A nanobody against a helical surface of a 14-3-3 protein

The target is a 14-3-3 domain-containing protein from a bilaterian animal, and the sequence used here may be only part of it.

Target sequence: MSTVDKEELVQKAKLAEQSERYDDMAQAMKSVTETGVELSNEERNLLSVAYKNVVGARRSSWRVISSIEQKTEASARKQQLAREYRERVEKELREICYEVLRFK

Starting nanobody sequence: QWQLVESGGGLVQAGGSLRLSCTASGFTLEDYLVAWYRQTAGNEREWVAFILIGLPPDYAKSVKGRFTISRDNAKNTVYLQMNSLKPEDTAVYYCATFMEDEDGEWRLHWGQGTPVTVSS

The site spans two helical stretches of the target. One, from Arg44 to Trp62, includes polar Asn45 and Ser48 and basic Lys52 and Arg59. The other places Leu93, Cys97, Tyr98, Val100 and Leu101 alongside charged Glu90 and Arg94. Numbering is sequential along each chain and follows no antibody scheme.

All structures, and all gains, losses and ties in binding, are computed rather than measured. Each mutant is built on and compared with the reference, the best design so far, which at first is the starting nanobody. Mutations are always in the nanobody, and target residues are labelled as such.

1. In terms of predicted binding, Thr28→Ala + Ile53→Thr + Asp58→Glu is an improvement over the reference. In CDR2, Glu58 keeps the aspartate's salt bridge to target Arg94 and its hydrogen bond and packing with target Tyr98. The longer side chain also lies against that arginine, which may outweigh the loss of Pro56's backbone hydrogen bond to it. Position 28 in CDR1 makes no lasting contact, and position 53 only grazes the target. The contributions cannot be separated, and all three mutations are carried forward.

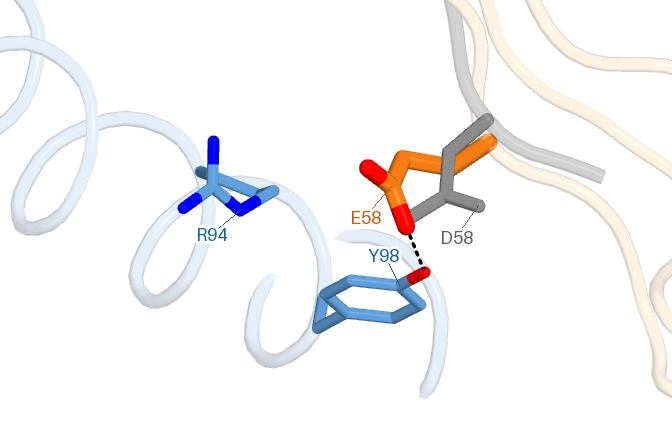
Asp58→Glu beside target Arg94 and Tyr98, with the old side chain gray, the new one orange and target residues blue. Only one of the repeated predictions is pictured each time, with dashes for its possible hydrogen bonds; the discussion ignores those that don't recur across predictions.

2. Asp31→Pro + Glu105→Arg is probably indistinguishable from the reference in computed affinity. In CDR1, Pro31 forms a backbone hydrogen bond to target Arg59, which the aspartate only brushes. In CDR3, position 105 exchanges faint contact with target Asn45 and Ser48 for a positive charge near target Arg44, while a similar repulsion involving Arg107 disappears. These effects may cancel, and the reference stands.

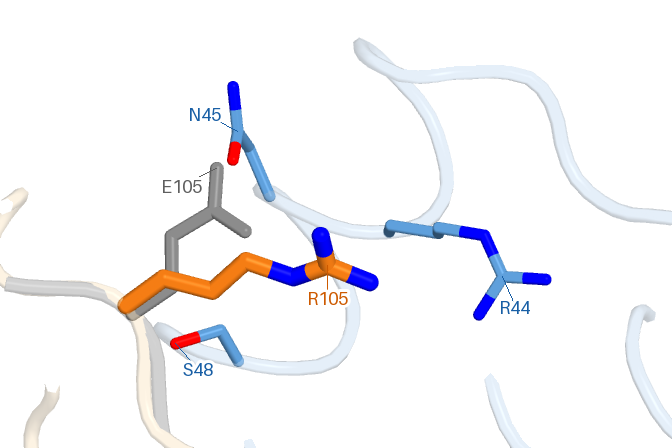
Glu105→Arg with target Arg44, Asn45 and Ser48.

3. The predicted affinity of Leu33→Asp + Trp106→Arg + Leu108→Ile is far lower than that of the reference. The mutant cannot be placed reliably, so only the old contacts offer clues. Leu33 of CDR1 rests against target Cys97, Val100 and Leu101. In CDR3, Trp106 lies on target Lys52 and Leu108 on target Leu101. A carboxylate in a nonpolar patch and an arginine beside a lysine are both plausible costs.

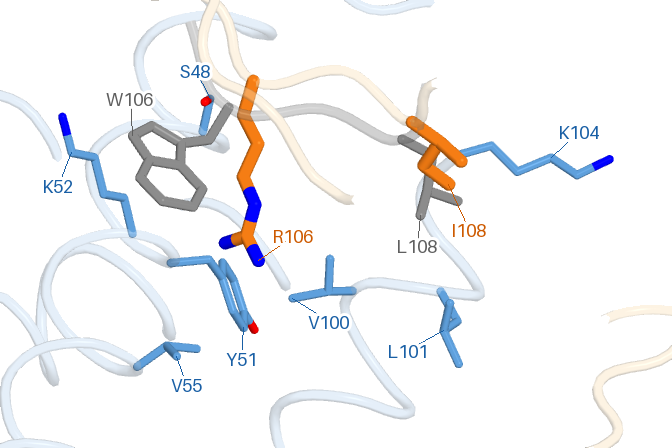
Trp106→Arg + Leu108→Ile near target Ser48, Lys52, Val100 and Leu101.

4. Modelling suggests that Phe50→Tyr + Leu52→Val + Gly104→Glu greatly loosens binding, and no dependable complex emerges. In the reference CDR2, Phe50 covers target Cys97, Tyr98 and Leu101, and Leu52 reaches target Arg59 and Leu93. Gly104 of CDR3 skims target Ser48. A buried hydroxyl, a shortened side chain or lost glycine flexibility could each contribute.

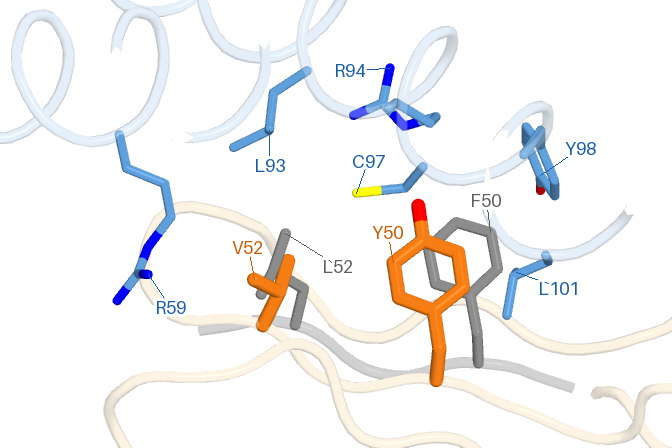
Phe50→Tyr + Leu52→Val among target Arg59, Leu93, Cys97, Tyr98 and Leu101.

5. With Leu55→Ile + Pro56→Ser + Pro57→Ile in place, predicted binding falls. Leu55 of CDR2 nestles against target Glu90, Leu93 and Arg94, whereas isoleucine gives up the arginine for target Trp62. Ser56 makes only slight contact, and Ile57 no lasting contact. The altered branching may fit less well, and removing both prolines may slacken the loop.

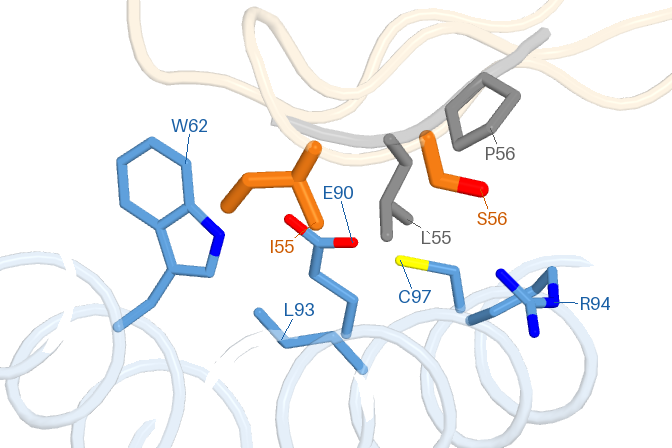
Leu55→Ile + Pro56→Ser beside target Trp62, Glu90, Leu93 and Arg94.

6. Given Tyr32→Leu + Glu105→Tyr, the nanobody is expected to bind more readily. Tyr105 settles against target Asn45, which the glutamate hardly reaches, and a flat ring is a reasonable partner for an amide. Position 32 in CDR1 has no steady contact in either form, but target Arg59 gains a salt bridge from neighbouring Asp31 and a backbone hydrogen bond from Thr53. Either mutation may be responsible, and both enter the reference.

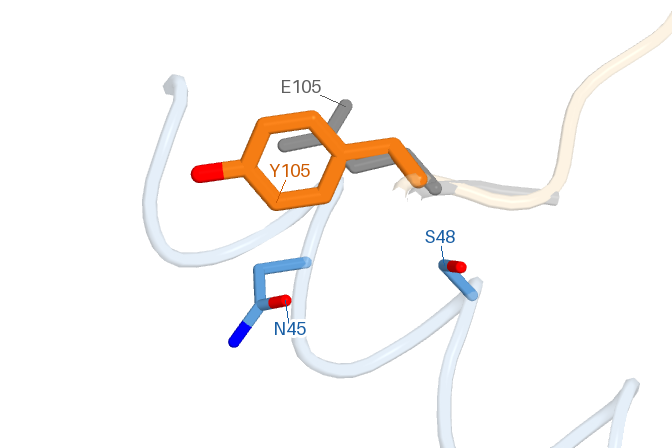
Glu105→Tyr with target Asn45 and Ser48.

7. For modelled binding, Leu52→Ala + Leu55→Val + Glu58→Asp is a large step backward. Ala52 no longer reaches target Arg59 or Leu93, and Val55 loses target Glu90. Asp58 retains the hydrogen bond to target Tyr98 but neither the packing nor the salt bridge. The bonds just gained at target Arg59 also give way to a backbone hydrogen bond from Asp31. Shortening these side chains together probably leaves CDR2 underpacked.

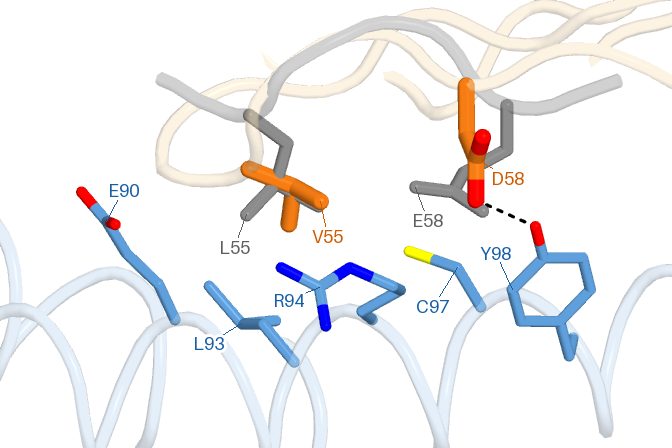
Leu55→Val + Glu58→Asp facing target Glu90, Leu93, Arg94 and Tyr98.

8. Leu52→Val + Tyr105→Arg is predicted to bind more loosely than the reference. Val52 withdraws from target Arg59 and Leu93 and merely grazes target Cys97. Arg105 replaces the ring's packing on target Asn45 with glancing contacts there and at target Asn41 and Ser48. Poorer fit at either position could explain the decline.

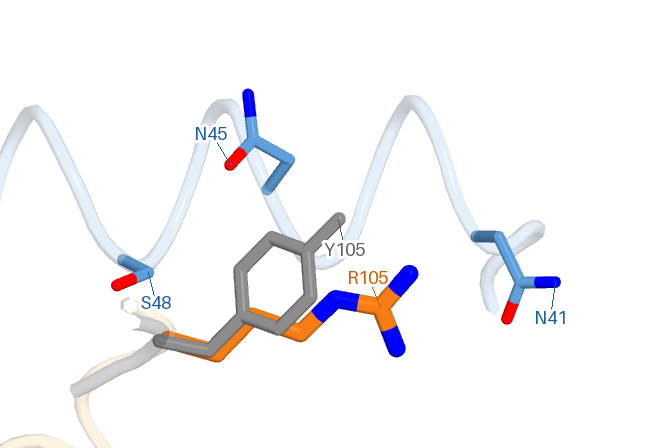
Tyr105→Arg near target Asn41, Asn45 and Ser48.

9. The computed affinity of Leu55→Trp + Pro56→Glu is much lower than the reference's. Trp55 keeps target Glu90 but loses target Leu93 and Arg94, and Glu56 finds no stable partner. Leu52 and Thr53 also lose their hold on target Arg59. The indole seems too bulky for the leucine's niche and may displace the surrounding loop.

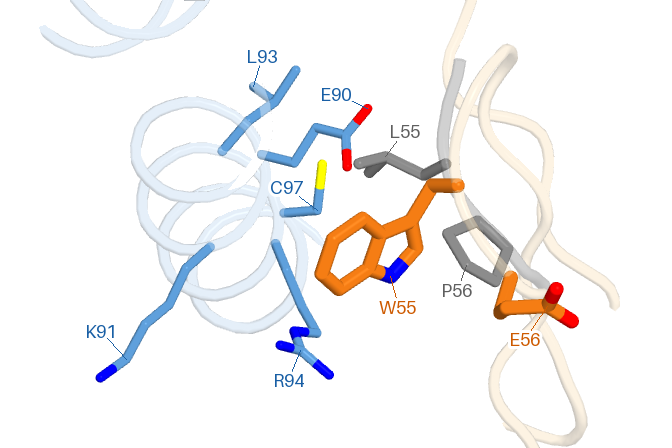
Leu55→Trp + Pro56→Glu with target Glu90, Lys91, Leu93 and Arg94.

10. The calculations suggest that Leu55→Arg + Tyr105→Thr weakens binding severely. They yield no trustworthy arrangement, so the new contacts are unknown. Arginine would bring a positive charge to where leucine meets target Leu93 and Arg94, and threonine would offer target Asn45 less surface than tyrosine does.

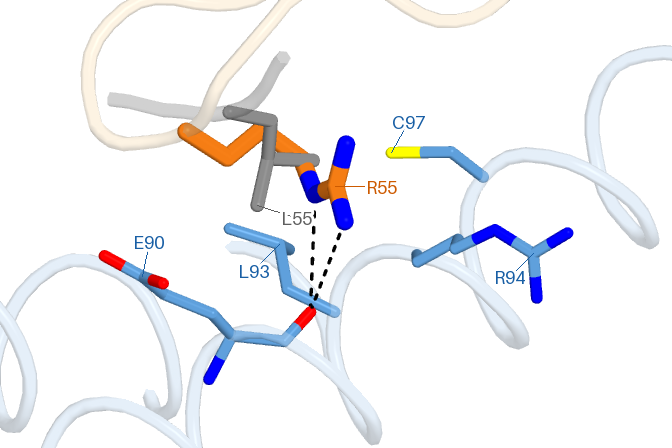
Leu55→Arg with target Glu90, Leu93, Arg94 and Cys97.

11. With Leu33→Met + Leu55→Met in place, modelled binding falls steeply. Met33 meets the same target residues as the leucine, while Met55 loses target Glu90. Ala35 parts from target Leu101, and the backbone hydrogen bond to target Arg59 passes from Thr53 to Asp31. These modest changes do not fully explain so large a drop, though methionine's flexibility may make it costlier to hold in place.

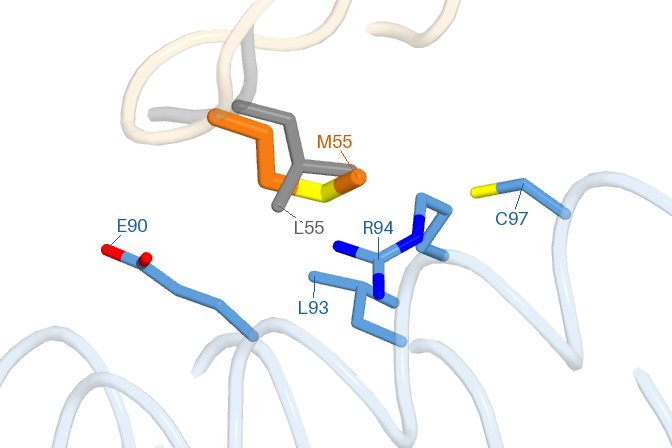
Leu55→Met beside target Glu90, Leu93, Arg94 and Cys97.

12. Carrying Leu33→Val + Leu52→Asn + Phe98→Asp, the nanobody is expected to bind far less readily. Val33 loses target Val100, and Asp98 in CDR3 lacks the phenylalanine's contact with target Tyr51. Asn52 hydrogen-bonds to target Arg59 and meets target Cys97 but leaves target Leu93, while Asp31 loses its salt bridge. New polar bonds apparently do not repay the lost nonpolar surface.

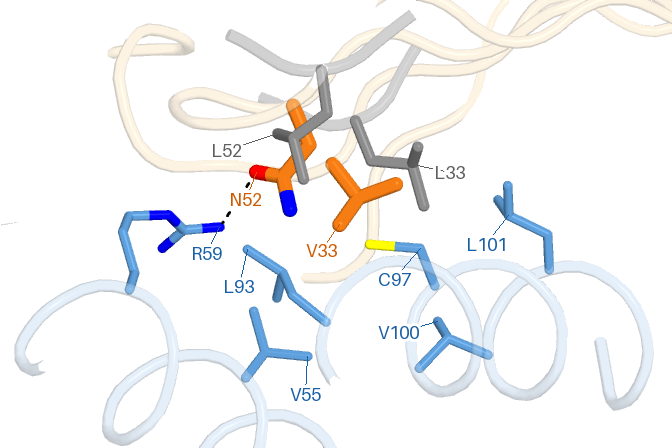
Leu33→Val + Leu52→Asn among target Arg59, Leu93, Cys97, Val100 and Leu101.

13. In predicted binding, Thr53→Ile + Leu55→Ile + Tyr105→Glu is a step backward. Position 53 cedes its backbone hydrogen bond with target Arg59 to Asp31, Ile55 loses target Leu93, and Glu105 only brushes target Asn45 and Ser48. The return to glutamate is consistent with a benefit from Tyr105, although the accompanying mutations prevent a firm assignment.

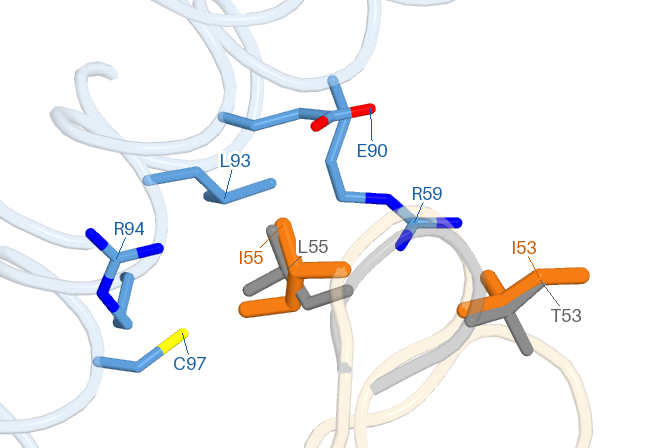
Thr53→Ile + Leu55→Ile near target Arg59, Glu90, Leu93 and Arg94.

14. Leu55→Ile + Glu58→Asp is computed to be looser than the reference. Here Ile55 retains all the leucine's partners, and Asp58 keeps the salt bridge and hydrogen bond. The evident loss is the packing of position 58 against target Arg94, the contact gained in mutant 1. Side-chain length and branching thus appear to matter even when chemical character is conserved.

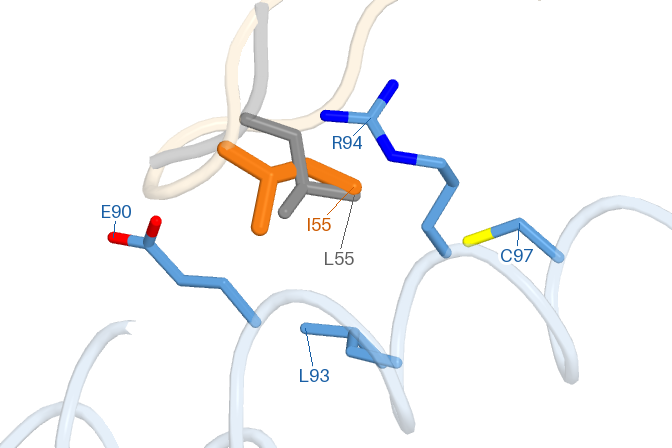
Leu55→Ile with target Glu90, Leu93, Arg94 and Cys97.

15. The predicted affinity of Met99→Leu + Asp103→Ser is higher than that of the reference. Neither CDR3 position makes lasting contact before or after. Nearby, however, target Lys52 gains a salt bridge from Glu100 and a backbone hydrogen bond from Gly104, and Tyr105 extends onto target Ser48. Leu33, Tyr37 and Trp106 each lose some packing. The benefit is probably indirect, arising from the loop's conformation, and both mutations are carried forward.

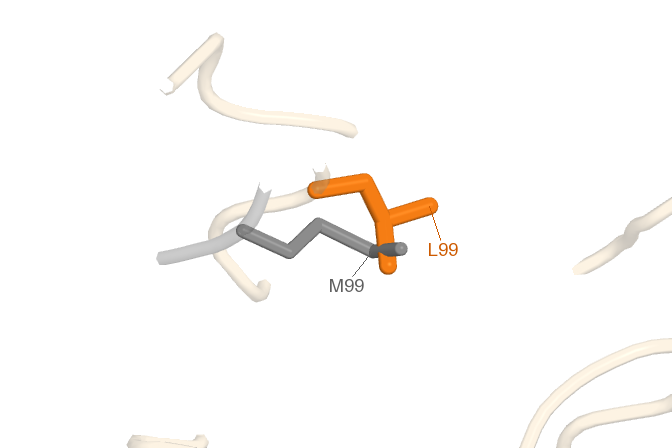
Met99→Leu, with no target residue close enough to be drawn.

16. The modelled complex suggests that Glu58→Phe + Glu100→Gln + Trp106→Glu greatly loosens binding. Phe58 still lies against target Arg94 but forfeits the salt bridge and the contacts with target Tyr98. Gln100 loses the salt bridge to target Lys52. Glu106 forms one in its place, yet lacks the indole's packing on target Lys52 and Val55. The nanobody shifts and CDR2 sheds further contacts, so a replacement ion pair seems insufficient.

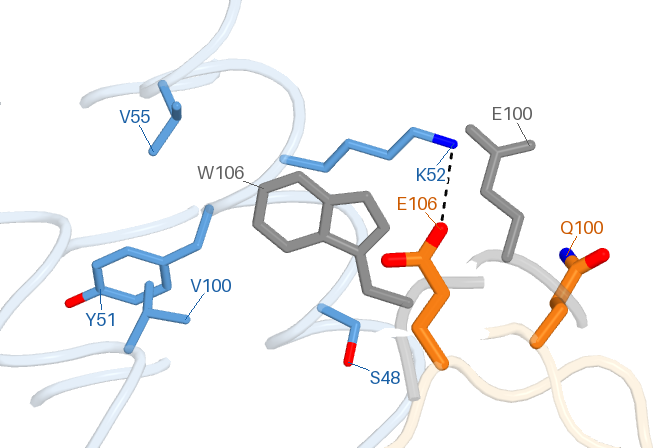
Glu100→Gln + Trp106→Glu near target Ser48, Tyr51, Lys52 and Val55.

17. With Thr53→Trp + Tyr105→Leu in place, predicted binding drops sharply. Trp53 reaches target Trp62 and Arg63, where threonine only skims target Arg59. Leu105 keeps target Asn45 but loses target Ser48 and Val49, and the bonds from Glu100 and Gly104 to target Lys52 disappear. The weakened CDR3 contacts may outweigh the added surface, or the tryptophan may itself strain the fit.

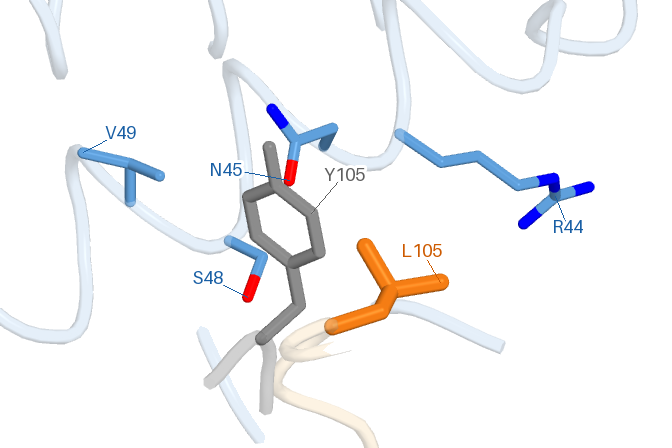
Tyr105→Leu beside target Arg44, Asn45, Ser48 and Val49.

18. Bearing Leu33→Tyr + Leu55→His + Glu100→Trp, the nanobody is expected to bind much less readily. Its placement is too uncertain to assign contacts. More polar rings replace the leucines that rest on target Cys97 and Leu101 and around target Leu93, plausibly crowding those sites, and tryptophan cannot maintain the salt bridge to target Lys52.

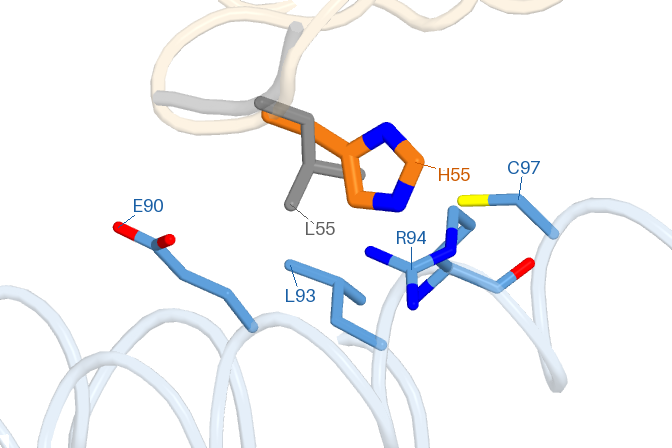
Leu55→His laid onto the reference pose, with target Glu90, Leu93, Arg94 and Cys97.

19. In terms of computed binding, Leu52→Tyr + Arg107→Lys is neither a gain nor a loss. Tyr52 preserves contact with target Arg59 and Leu93 and adds target Val55 and Cys97. In CDR3, Lys107 lacks the arginine's hydrogen bond to target Asn45, and Gly104 and Tyr105 lose some contact, although Trp106 gains target Tyr51. The changes may offset one another, and the reference is retained.

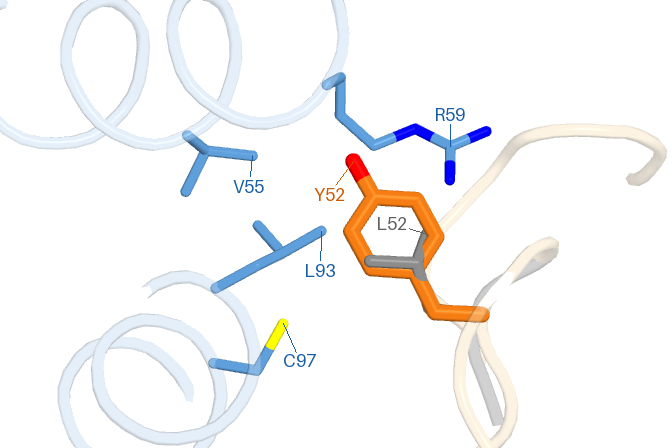
Leu52→Tyr among target Val55, Arg59, Leu93 and Cys97.

The best design overall is mutant 15, which combines Thr28→Ala + Tyr32→Leu + Ile53→Thr + Asp58→Glu + Met99→Leu + Asp103→Ser + Glu105→Tyr. It is predicted to bind far better than the starting nanobody, and its interface is modelled with confidence.

Final sequence: QWQLVESGGGLVQAGGSLRLSCTASGFALEDLLVAWYRQTAGNEREWVAFILTGLPPEYAKSVKGRFTISRDNAKNTVYLQMNSLKPEDTAVYYCATFLEDESGYWRLHWGQGTPVTVSS

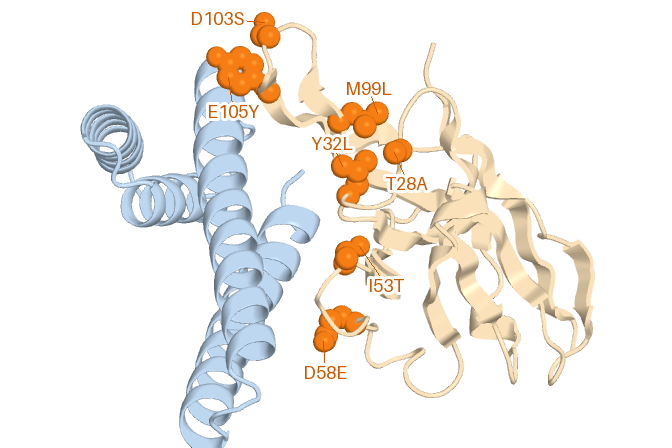
The whole final complex, with the target pale blue, the nanobody pale orange and side chains that differ from the start as orange spheres.

The predictions favor a binder that covers the target stretch from Glu90 to Leu101 with closely fitting nonpolar side chains, here Leu33, Ala35, Trp47, Phe50 and Leu55. Position 52 appears to need enough reach to span target Arg59 and Leu93, as leucine and tyrosine do. At position 58 they favor glutamate, which combines packing with polar bonds to target Arg94 and Tyr98.

Along the more polar stretch, they favor aromatic rings and complementary charges: Tyr105 over target Asn45, Ser48 and Val49, Trp106 against target Lys52 and Val55, and acidic Asp31 and Glu100 opposite target Arg59 and Lys52, respectively. Leu99 and Ser103 together seem to support this arrangement from outside the interface.

The predictions disfavor shortening position 52, removing the CDR3 aromatic rings, placing charge on the nonpolar patch, and replacing Leu33 or Leu55 even with similar residues. Because every mutant combines several mutations, each of these preferences remains an inference.